User: The target is a probable butyrate kinase from Spirochaetota, and the binder is a 70-residue minibinder.

Target sequence: MRVQNNEERQAEMKSETNASPSRFLVINPGSTSTKAAIYRGSSQWELEEEAQASLDHNGNISSMEPIDQLEPRLQAVERFLEEHDSSGLRAVAGRGGLTRPLEAGSYGINDGMIRDLSSARYGNHASNLGALMARRIAEQRKIPSLIADPVGVDQFEPPARYSGWPGLERKCQLHALNMRSVAREAARDMGGVMEDFNFIIAHLGGGISIGPMTGGRIIDVNNAMDGGPFSPQRCGTLPLTGLIDICFSGEYRSAGELKKALTRTGGLNAYLGTDDAREVIRRIKDGDENAQSVYRAMAYQISKEIGAMAAVLKGRVDAIILTGGLPRPPLSDWIAEHCSWIAGIRIYPGEMELLALARAAARHVFDGEVLLDY

Starting binder: MKGAEVEIEEKDGKTRMIVRLKRSDALELMRMLEGLDIRIYTIYINPEDKSKVIALVNLTDYLRRLREER

This is the structural model for those sequences.
């Protein structure tokens, strides 16, 4: 009988250890519910969702200040863990909340972050609870906790901050987690890593964010709350003088009322009475010329923004990435008509925020990606 | 690219190739298209099976170039 060498025995031991499950808990708190999921796998690209729940919170809890909702929401996530196989849990990732501007990356949830989110220093939103819950669950189990690519990611180059009016800067706000996750996926499909390519990434959802990426950095973007293409729910860029006239018309009782109108009931909703793109497409198929004109105008504005971002990259674009819920025919076809001369178009439908968080945790655990300090 | 399904669609003077293939084979397709100087394409991740892609390739200009060379 042949005696195995030390390397063969070590390989067998590693194989047996690798057969043990590695799991990741991801937490994404919304205004009235908390989404939680458990992923299992051996790399960021081989993650399987084993469980997912939207943990709905009753009206009494949802009407509380966000920080006061922490304990009931945490209890719901702990019950979710008890109801499912949580053996081999290696890390907990939370959706990042409202922080100071940050570099892109994965962050360990340190005491400074907890203080800023608990006090709502940079804004008061349920998303602040994601990091708080992740830290609490992870500490009890002596495993790492992290956030990844939070909304506070800001990699603007200096020219991108100018608006044309001193004291009124353009703000970097984007779907950083999803946009960077899709960029990593596209880069992998193209045989490299995100840092190897120049991309234009268009997140096409209820709001639309379009930004150029070079060297793995998103160096400009339209703020979907404040400009760019109109979208299903948001007005996008408005003519300046017309907006001023509306502000002084007496039509709206407050700035808050007008801001809500322009960002929640603008765009397709304002023009067509619906923010449901499937309904708009159905009307187009049924011969509704107004629906077609409005939807085509949205495609036109998206295409202009992509063109502007190509100029930021000086025409060196390896791919245009379309993602979110909207990029399907006819919208995707119309965008391709305008933009395919810039670069090939890659469509990654949907938003995968929970998977993006799990992948970030997996990169830390399996690939040794460093957790940045907040 | 074994198992790739190819459909040619001609409409309004435009010619489009529709290729349904494994996602892992898409890079090879992209390199082949570049070799033919075909750069106008869309690659769509199949929402029903993310191991598959649908590539939409505009052949109109390529076929015109071939005819002009004759």
């Amino acid at each position: 009988m042949r005696v195995q060498n030390n390397e063969e025995r070590q390989a067998e031991m590693k194989s047996e250890t690798n057969a043990s499950p590695s799991r990741f808990l991801v937490i994404n708190p919304g205004s009235t519910s908390t989404k939680a999921a458990i992923y299992r796998g051996s790399s960021q690209w081989e993650l399987e969702e084993e469980a997912q729940a939207s943990l709905d919170h009753n009206g009494n809890i949802s009407s509380m200040e966000p920080i006061d909702q922490l304990e009931p929401r945490l209890q719901a996530v702990e019950r979710f863990l008890e109801e499912h196989d949580s053996s081999g849990l290696r890390a907990v990732a939370g959706r990042g909340g409202l922080t100071r501007p940050l570099e892109a990356g994965s962050y360990g949830i340190n005491d400074g972050m907890i203080r800023d989110l608990s006090s709502a220093r940079y804004g008061n939103h349920a998303s602040n609870l994601g990091a708080l819950m992740a830290r609490r669950i992870a500490e009890q189990r002596k495993i790492p906790s992290l956030i990844a690519d939070p909304v506070g990611v800001d990699q603007f180059e200096p020219p991108a901050r100018y608006s044309g009016w001193p004291g009124l800067e353009r703000k970097c706000q984007l779907h950083a987690l999803n946009m960077r996750s899709v960029a990593r996926e596209a880069a992998r499909d193209m045989g490299g890593v995100m840092e190897d390519f120049n991309f234009i990434i268009a997140h096409l959802g209820g709001g639309i964010s379009i930004g150029p990426m070079t060297g793995g950095r998103i160096i400009d973007v339209n703020n979907a709350m404040d400009g760019g293409p109109f979208s299903p729910q948001r007005c996008g860029t408005l003519p300046l003088t017309g907006l001023i006239d509306i502000c002084f018309s007496g039509e709206y009782r407050s700035a808050g009322e007008l801001k809500k109108a322009l960002t929640r009931t603008g765009g397709l909703n304002a023009y067509l009475g619906t923010d449901d793109a499937r309904e708009v497409i159905r009307r187009i198929k049924d011969g509704d010329e107004n629906a077609q004109s409005v939807y085509r105008a949205m495609a036109y504005q998206i295409s202009k923004e992509i063109g502007a971002m190509a100029a930021v990259l000086k025409g060196r674009v390896d791919a245009i990435i379309l993602t979110g819920g909207l990029p399907r025919p006819p919208l995707s076809d119309w965008i391709a008509e305008h933009c395919s001369w810039i670069a090939g178009i890659r469509i990654y439908p949907g938003e995968m925020e929970l998977l993006a968080l799990a992948r970030a945790a997996a990169r830390h655990v399996f690939d040794g990606e460093v957790l940045l300090d907040y | 690219m074994k198992g790739a399904e190819v459909e040619i669609e001609e409409k309004d003077g435009k010619t489009r190739m529709i290729v349904r293939l494994k996602r892992s084979d898409a890079l090879e397709l992209m390199r082949m298209l570049e070799g033919l100087d075909i750069r106008i394409y869309t690659i769509y991740i199949n929402p029903e099976d993310k191991s598959k892609v649908i590539a939409l390739v505009n052949l109109t200009d390529y076929l015109r170039r071939l005819r002009e060379e004759r």

Where does the binder sit?

Reply: Its third strand pairs with a target strand, making backbone hydrogen bonds to the target's I345 and I347. Its first helix lies against the target helix bearing E185, D189 and M190. Every structure described here, like every gain, loss or neutral effect, is a computational estimate rather than a measurement. Each candidate is compared with the reference, the best design so far, which is initially the starting binder.

User: The binder's R39, in a loop, only grazes the target's S340 and G344. Is binding preserved in the R39H candidate?

Reply: No, it's predicted to be sharply reduced, so R39 stays. The candidate has no reliable modelled position on the target, and arginine's faint contacts don't explain so large a loss.

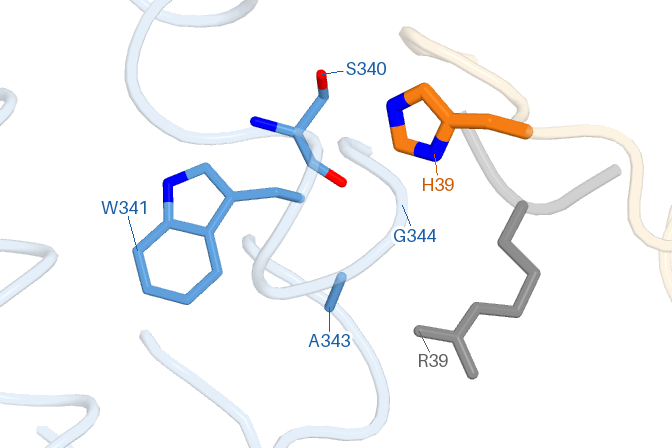
R39H is overlaid on the reference pose, with the old side chain gray, the new one orange and target residues S340, W341, A343 and G344 blue. The close-ups each come from a single predicted structure, whose polar contacts are dashed; the text follows the consensus of the predictions, so the two can differ.

User: I43, in the binder's third strand, makes backbone hydrogen bonds with the target's I345 and I347 and rests against R346. What's the verdict on I43V?

Reply: Unfavorable: weaker predicted binding, and the reference stands. No dependable pose emerges. Valine is one carbon shorter, so it may cover less of the hydrocarbon stem of the target's R346.

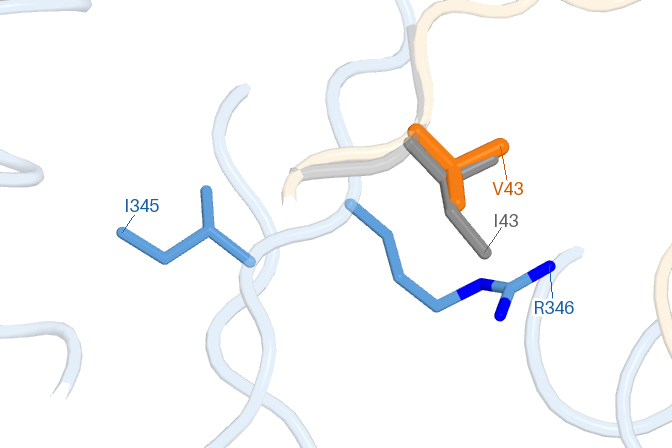
I43V is shown with target residues I345 and R346.

User: Next door, the binder's T42 lies against the target's I345 and I347. Does T42N help or hurt?

Reply: It hurts badly in the prediction, so T42 is kept. The candidate's placement is uncertain. Threonine's branched shape suits a strand and offers a methyl group to the target isoleucines, and asparagine probably forfeits both advantages.

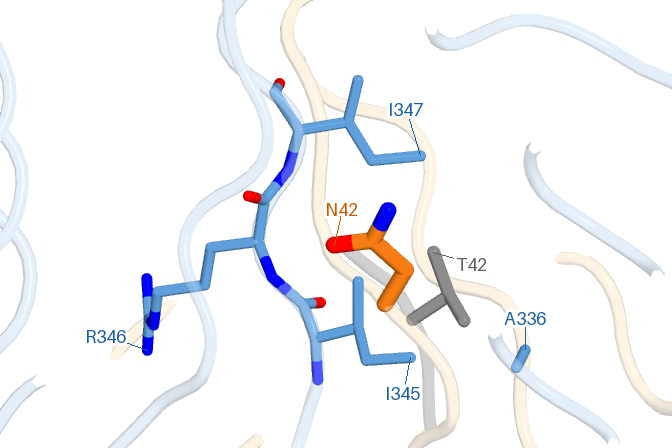
T42N is overlaid on the reference pose near target residues A336, I345, R346 and I347.

User: The binder's loop residue I40 just brushes the target's S340. Rate I40D as positive, negative or null for affinity.

Reply: Positive, most likely: computed binding improves, and this candidate becomes the reference. D40 forms a hydrogen bond to S340, in a target helix. A carboxylate can accept a bond from serine's hydroxyl, which isoleucine's side chain cannot, and that plausibly explains the gain.

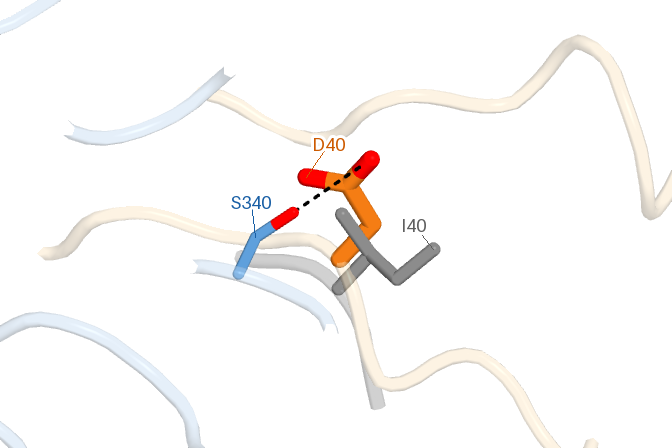
I40D is shown beside target residue S340.

User: In this reference, M30 in the binder's first helix has only glancing contact with the target's R346. Is binding preserved with M30V?

Reply: Preserved and improved, according to the prediction, so V30 is carried forward with D40. Valine's contact with the target's R346 is also marginal, which leaves the improvement unexplained.

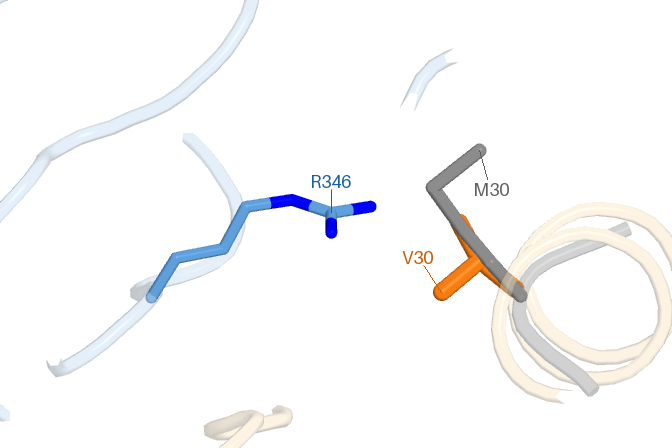
M30V is shown with target residue R346.

User: The binder's I45, in the third strand, bonds through its backbone to the target's I347 and leans on Y348. What's the verdict on I45V?

Reply: Favorable: stronger predicted binding, and V45 joins D40 and V30 in the reference. Valine keeps both the hydrogen bond and the contact with the target's Y348. The smaller side chain may sit more comfortably against that ring, though the contacts themselves show no difference.

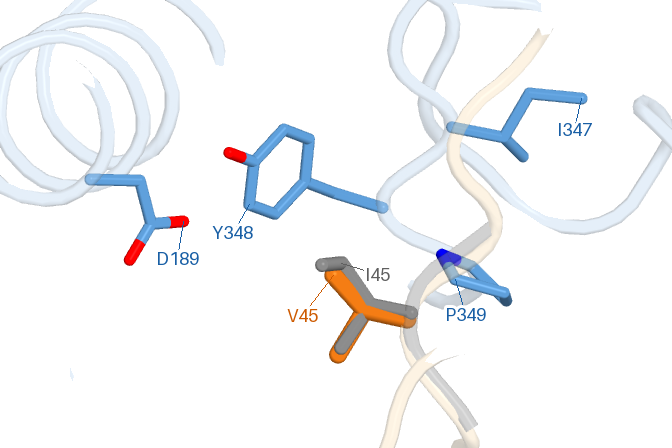
I45V is shown among target residues D189, I347, Y348 and P349.

User: D37, in a binder loop, makes no lasting contact with the target. Does D37G help or hurt?

Reply: Neither: modelled binding is about the same, and the reference keeps D37. Glycine doesn't engage the target either, which is probably why removing the charge matters so little.

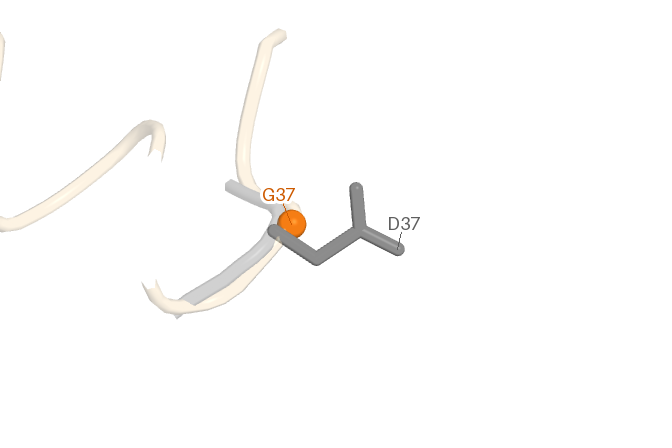
D37G is shown with no target residue near enough to draw.

User: The binder's Y41, in the third strand, covers the target's G344 and makes a backbone hydrogen bond with I345. How does Y41Q rate for affinity?

Reply: Null, most likely, as the prediction hardly moves, and Y41 stays. Glutamine keeps the backbone bond but gives up the contact with G344, and the binder's I43 loses its packing against the target's R346. This suggests that the aromatic ring is dispensable here.

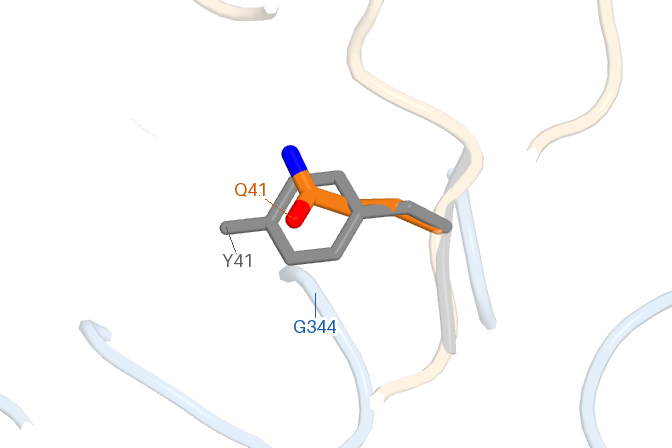
Y41Q is shown beside target residue G344.

User: The binder's D40 now both hydrogen-bonds to the target's S340 and sits snugly against it. Is binding preserved in the D40N candidate?

Reply: Yes, it's predicted to be essentially preserved, and the reference retains D40. Asparagine makes the same hydrogen bond and close contact. The position therefore seems to call for a hydrogen-bonding partner, with or without a negative charge.

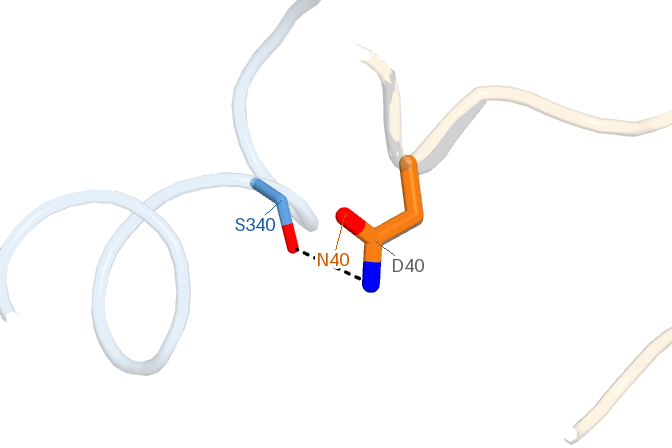
D40N is shown next to target residue S340.

User: Y44, in the binder's third strand, rests on the target's I347 and P349. What's the verdict on Y44E?

Reply: Unfavorable: much weaker computed binding, so the mutation is dropped. The candidate cannot be placed with confidence. Tyrosine offers a broad face to isoleucine and proline, whereas glutamate would likely bring a charge to that nonpolar patch while covering less of it.

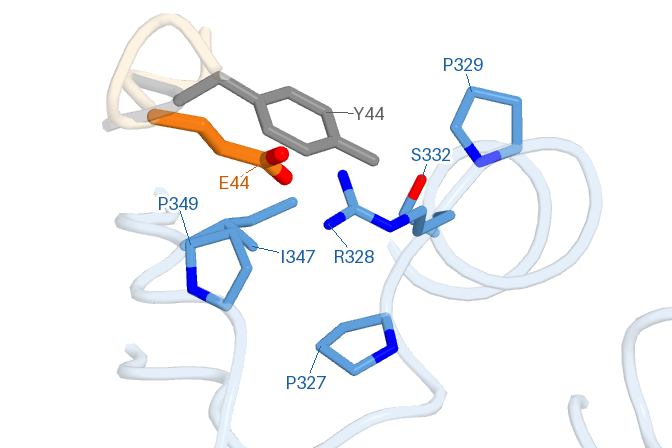
Y44E is overlaid on the reference pose near target residues including P327, I347 and P349.

User: Back at the binder's I43, which pairs with the target's I345 and I347 and touches R346, does I43F help or hurt?

Reply: It's expected to hurt a great deal, and I43 remains. Phenylalanine keeps the backbone bonds and still meets the target's R346, so the contacts don't account for the drop. Since the smaller valine also fares worse, the position may need isoleucine's particular size and shape.

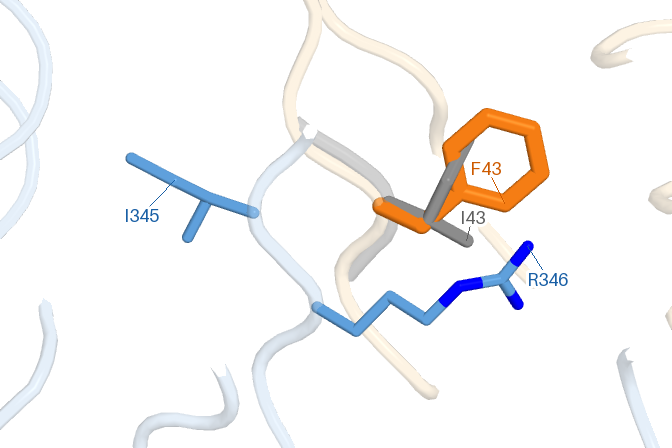
I43F is shown with target residues I345 and R346.

User: Take the binder's Y41 again, lying over the target's G344 and bonded to the I345 backbone. Rate Y41L for affinity.

Reply: Negative, most likely: predicted binding falls, and the reference is unchanged. Leucine holds the backbone bond but loses G344, while the binder's D40 no longer nestles against the target's S340. Glutamine loses G344 without penalty, so the likelier causes are the disturbance at D40 or leucine's lack of a polar group.

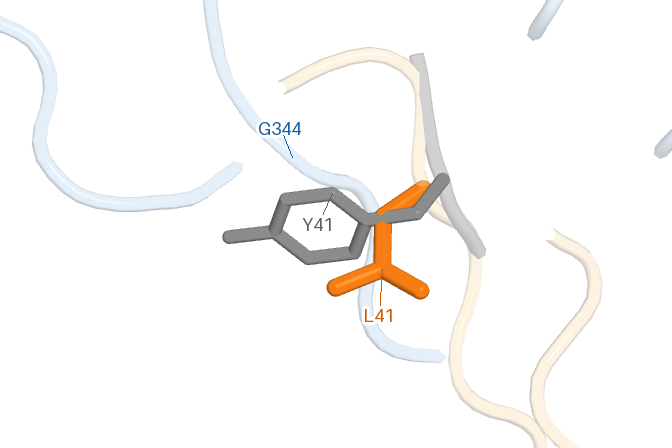
Y41L is shown beside target residue G344.

User: The binder's T42 sits against the target's I345 and I347. Is binding preserved with T42F?

Reply: No, it's greatly reduced in the prediction, and T42 stays. There is no trustworthy pose to read contacts from. With both polar asparagine and bulky, nonpolar phenylalanine faring so poorly, the spot probably favors threonine's compact, branched shape.

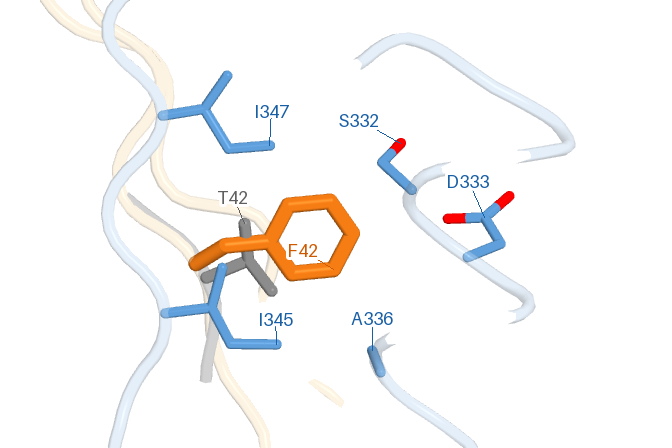
T42F is shown among target residues S332, D333, A336, I345 and I347.

User: What's the verdict on Y44N, which replaces the binder's ring lying on the target's I347 and P349?

Reply: Unfavorable: far weaker predicted binding, so Y44 is retained. As with glutamate, the bound arrangement is uncertain. Asparagine is neutral, so charge alone can't explain both results, and the shared cause is probably the loss of the ring's packing surface.

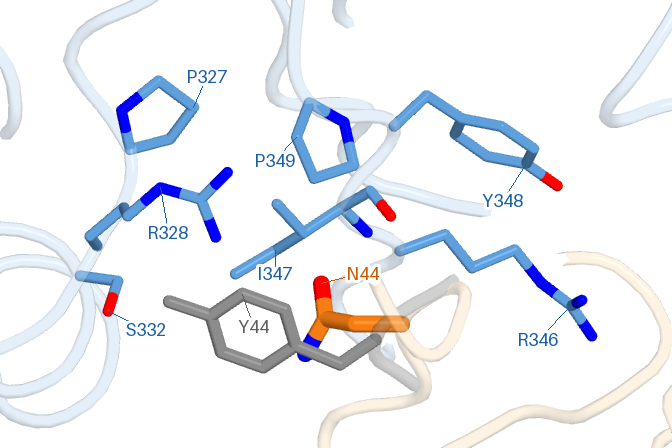
Y44N is overlaid on the reference pose near target residues including P327, I347, Y348 and P349.

User: L27, in the binder's first helix, presses against the target's M190. Does L27I help or hurt?

Reply: Neither, by the computed estimate, and L27 stays. Isoleucine also contacts the target's M190, and being equally large and nonpolar, it presumably serves the same purpose.

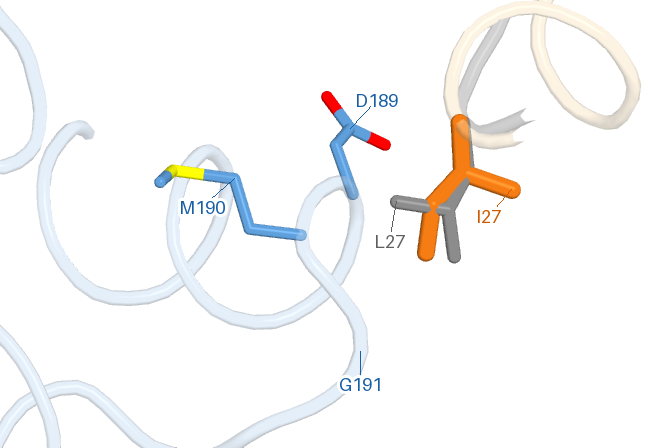
L27I is shown with target residues D189, M190 and G191.

User: The binder's I43 has its backbone bonded to the target's I345 and I347 and its side chain on R346. Is I43T positive, negative or null for affinity?

Reply: Negative, most likely, with weaker modelled binding, so the reference holds. Threonine preserves the backbone bonds but loses the packing against the target's R346. Like valine, it branches as isoleucine does but is shorter. Taken with phenylalanine, this suggests that both reach and shape matter.

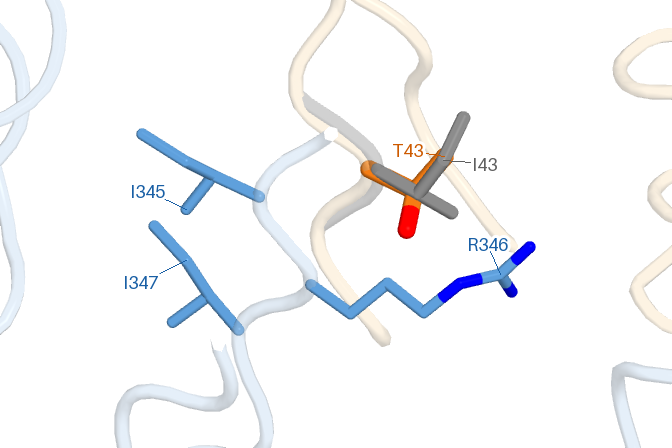
I43T is shown with target residues I345, R346 and I347.

User: Which design ranks best overall?

Reply: The candidate carrying M30V, I40D and I45V. Its predicted binding is far better than the starting binder's, and its interface is modelled with confidence.

Final binder: MKGAEVEIEEKDGKTRMIVRLKRSDALELVRMLEGLDIRDYTIYVNPEDKSKVIALVNLTDYLRRLREER

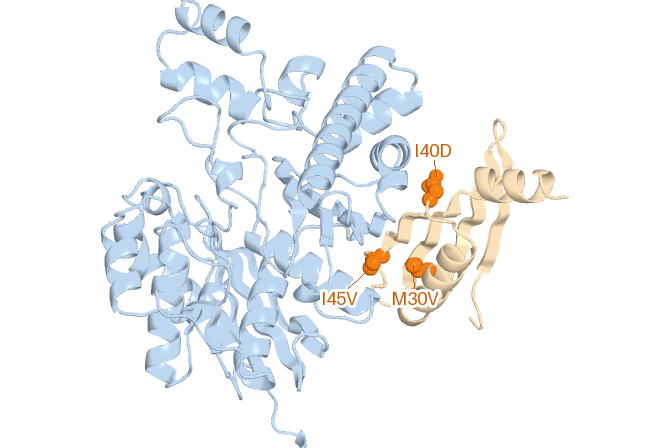
The whole final complex is shown with the target pale blue, the binder pale orange and the side chains that differ from the start as orange spheres.

User: What does this target want from a binder?

Reply: The predictions favor a strand whose backbone, at binder positions 41, 43 and 45, pairs with the target's I345 and I347, backed by closely fitting side chains. They prefer compact threonine at 42, isoleucine at 43 against the target's R346, tyrosine at 44 over its I347 and P349, and valine over isoleucine at 45 against its Y348. Binder position 41 accepts tyrosine or glutamine, and position 40 does best with a hydrogen-bonding partner for the target's S340, either aspartate or asparagine.

In the binder's helix, leucine or isoleucine at 27 suits the target's M190, and valine is favored over methionine at 30. The binder's R23 forms salt bridges with the target's E185 and D189, and its P47 meets the target's P349, though no mutation tests either position.

The predictions argue against shrinking or enlarging the binder's I43 and against leucine at 41. The largest expected losses come from phenylalanine at 42 or 43, asparagine at 42, a smaller polar residue in place of Y44, and histidine in place of R39, despite how little that arginine appears to touch.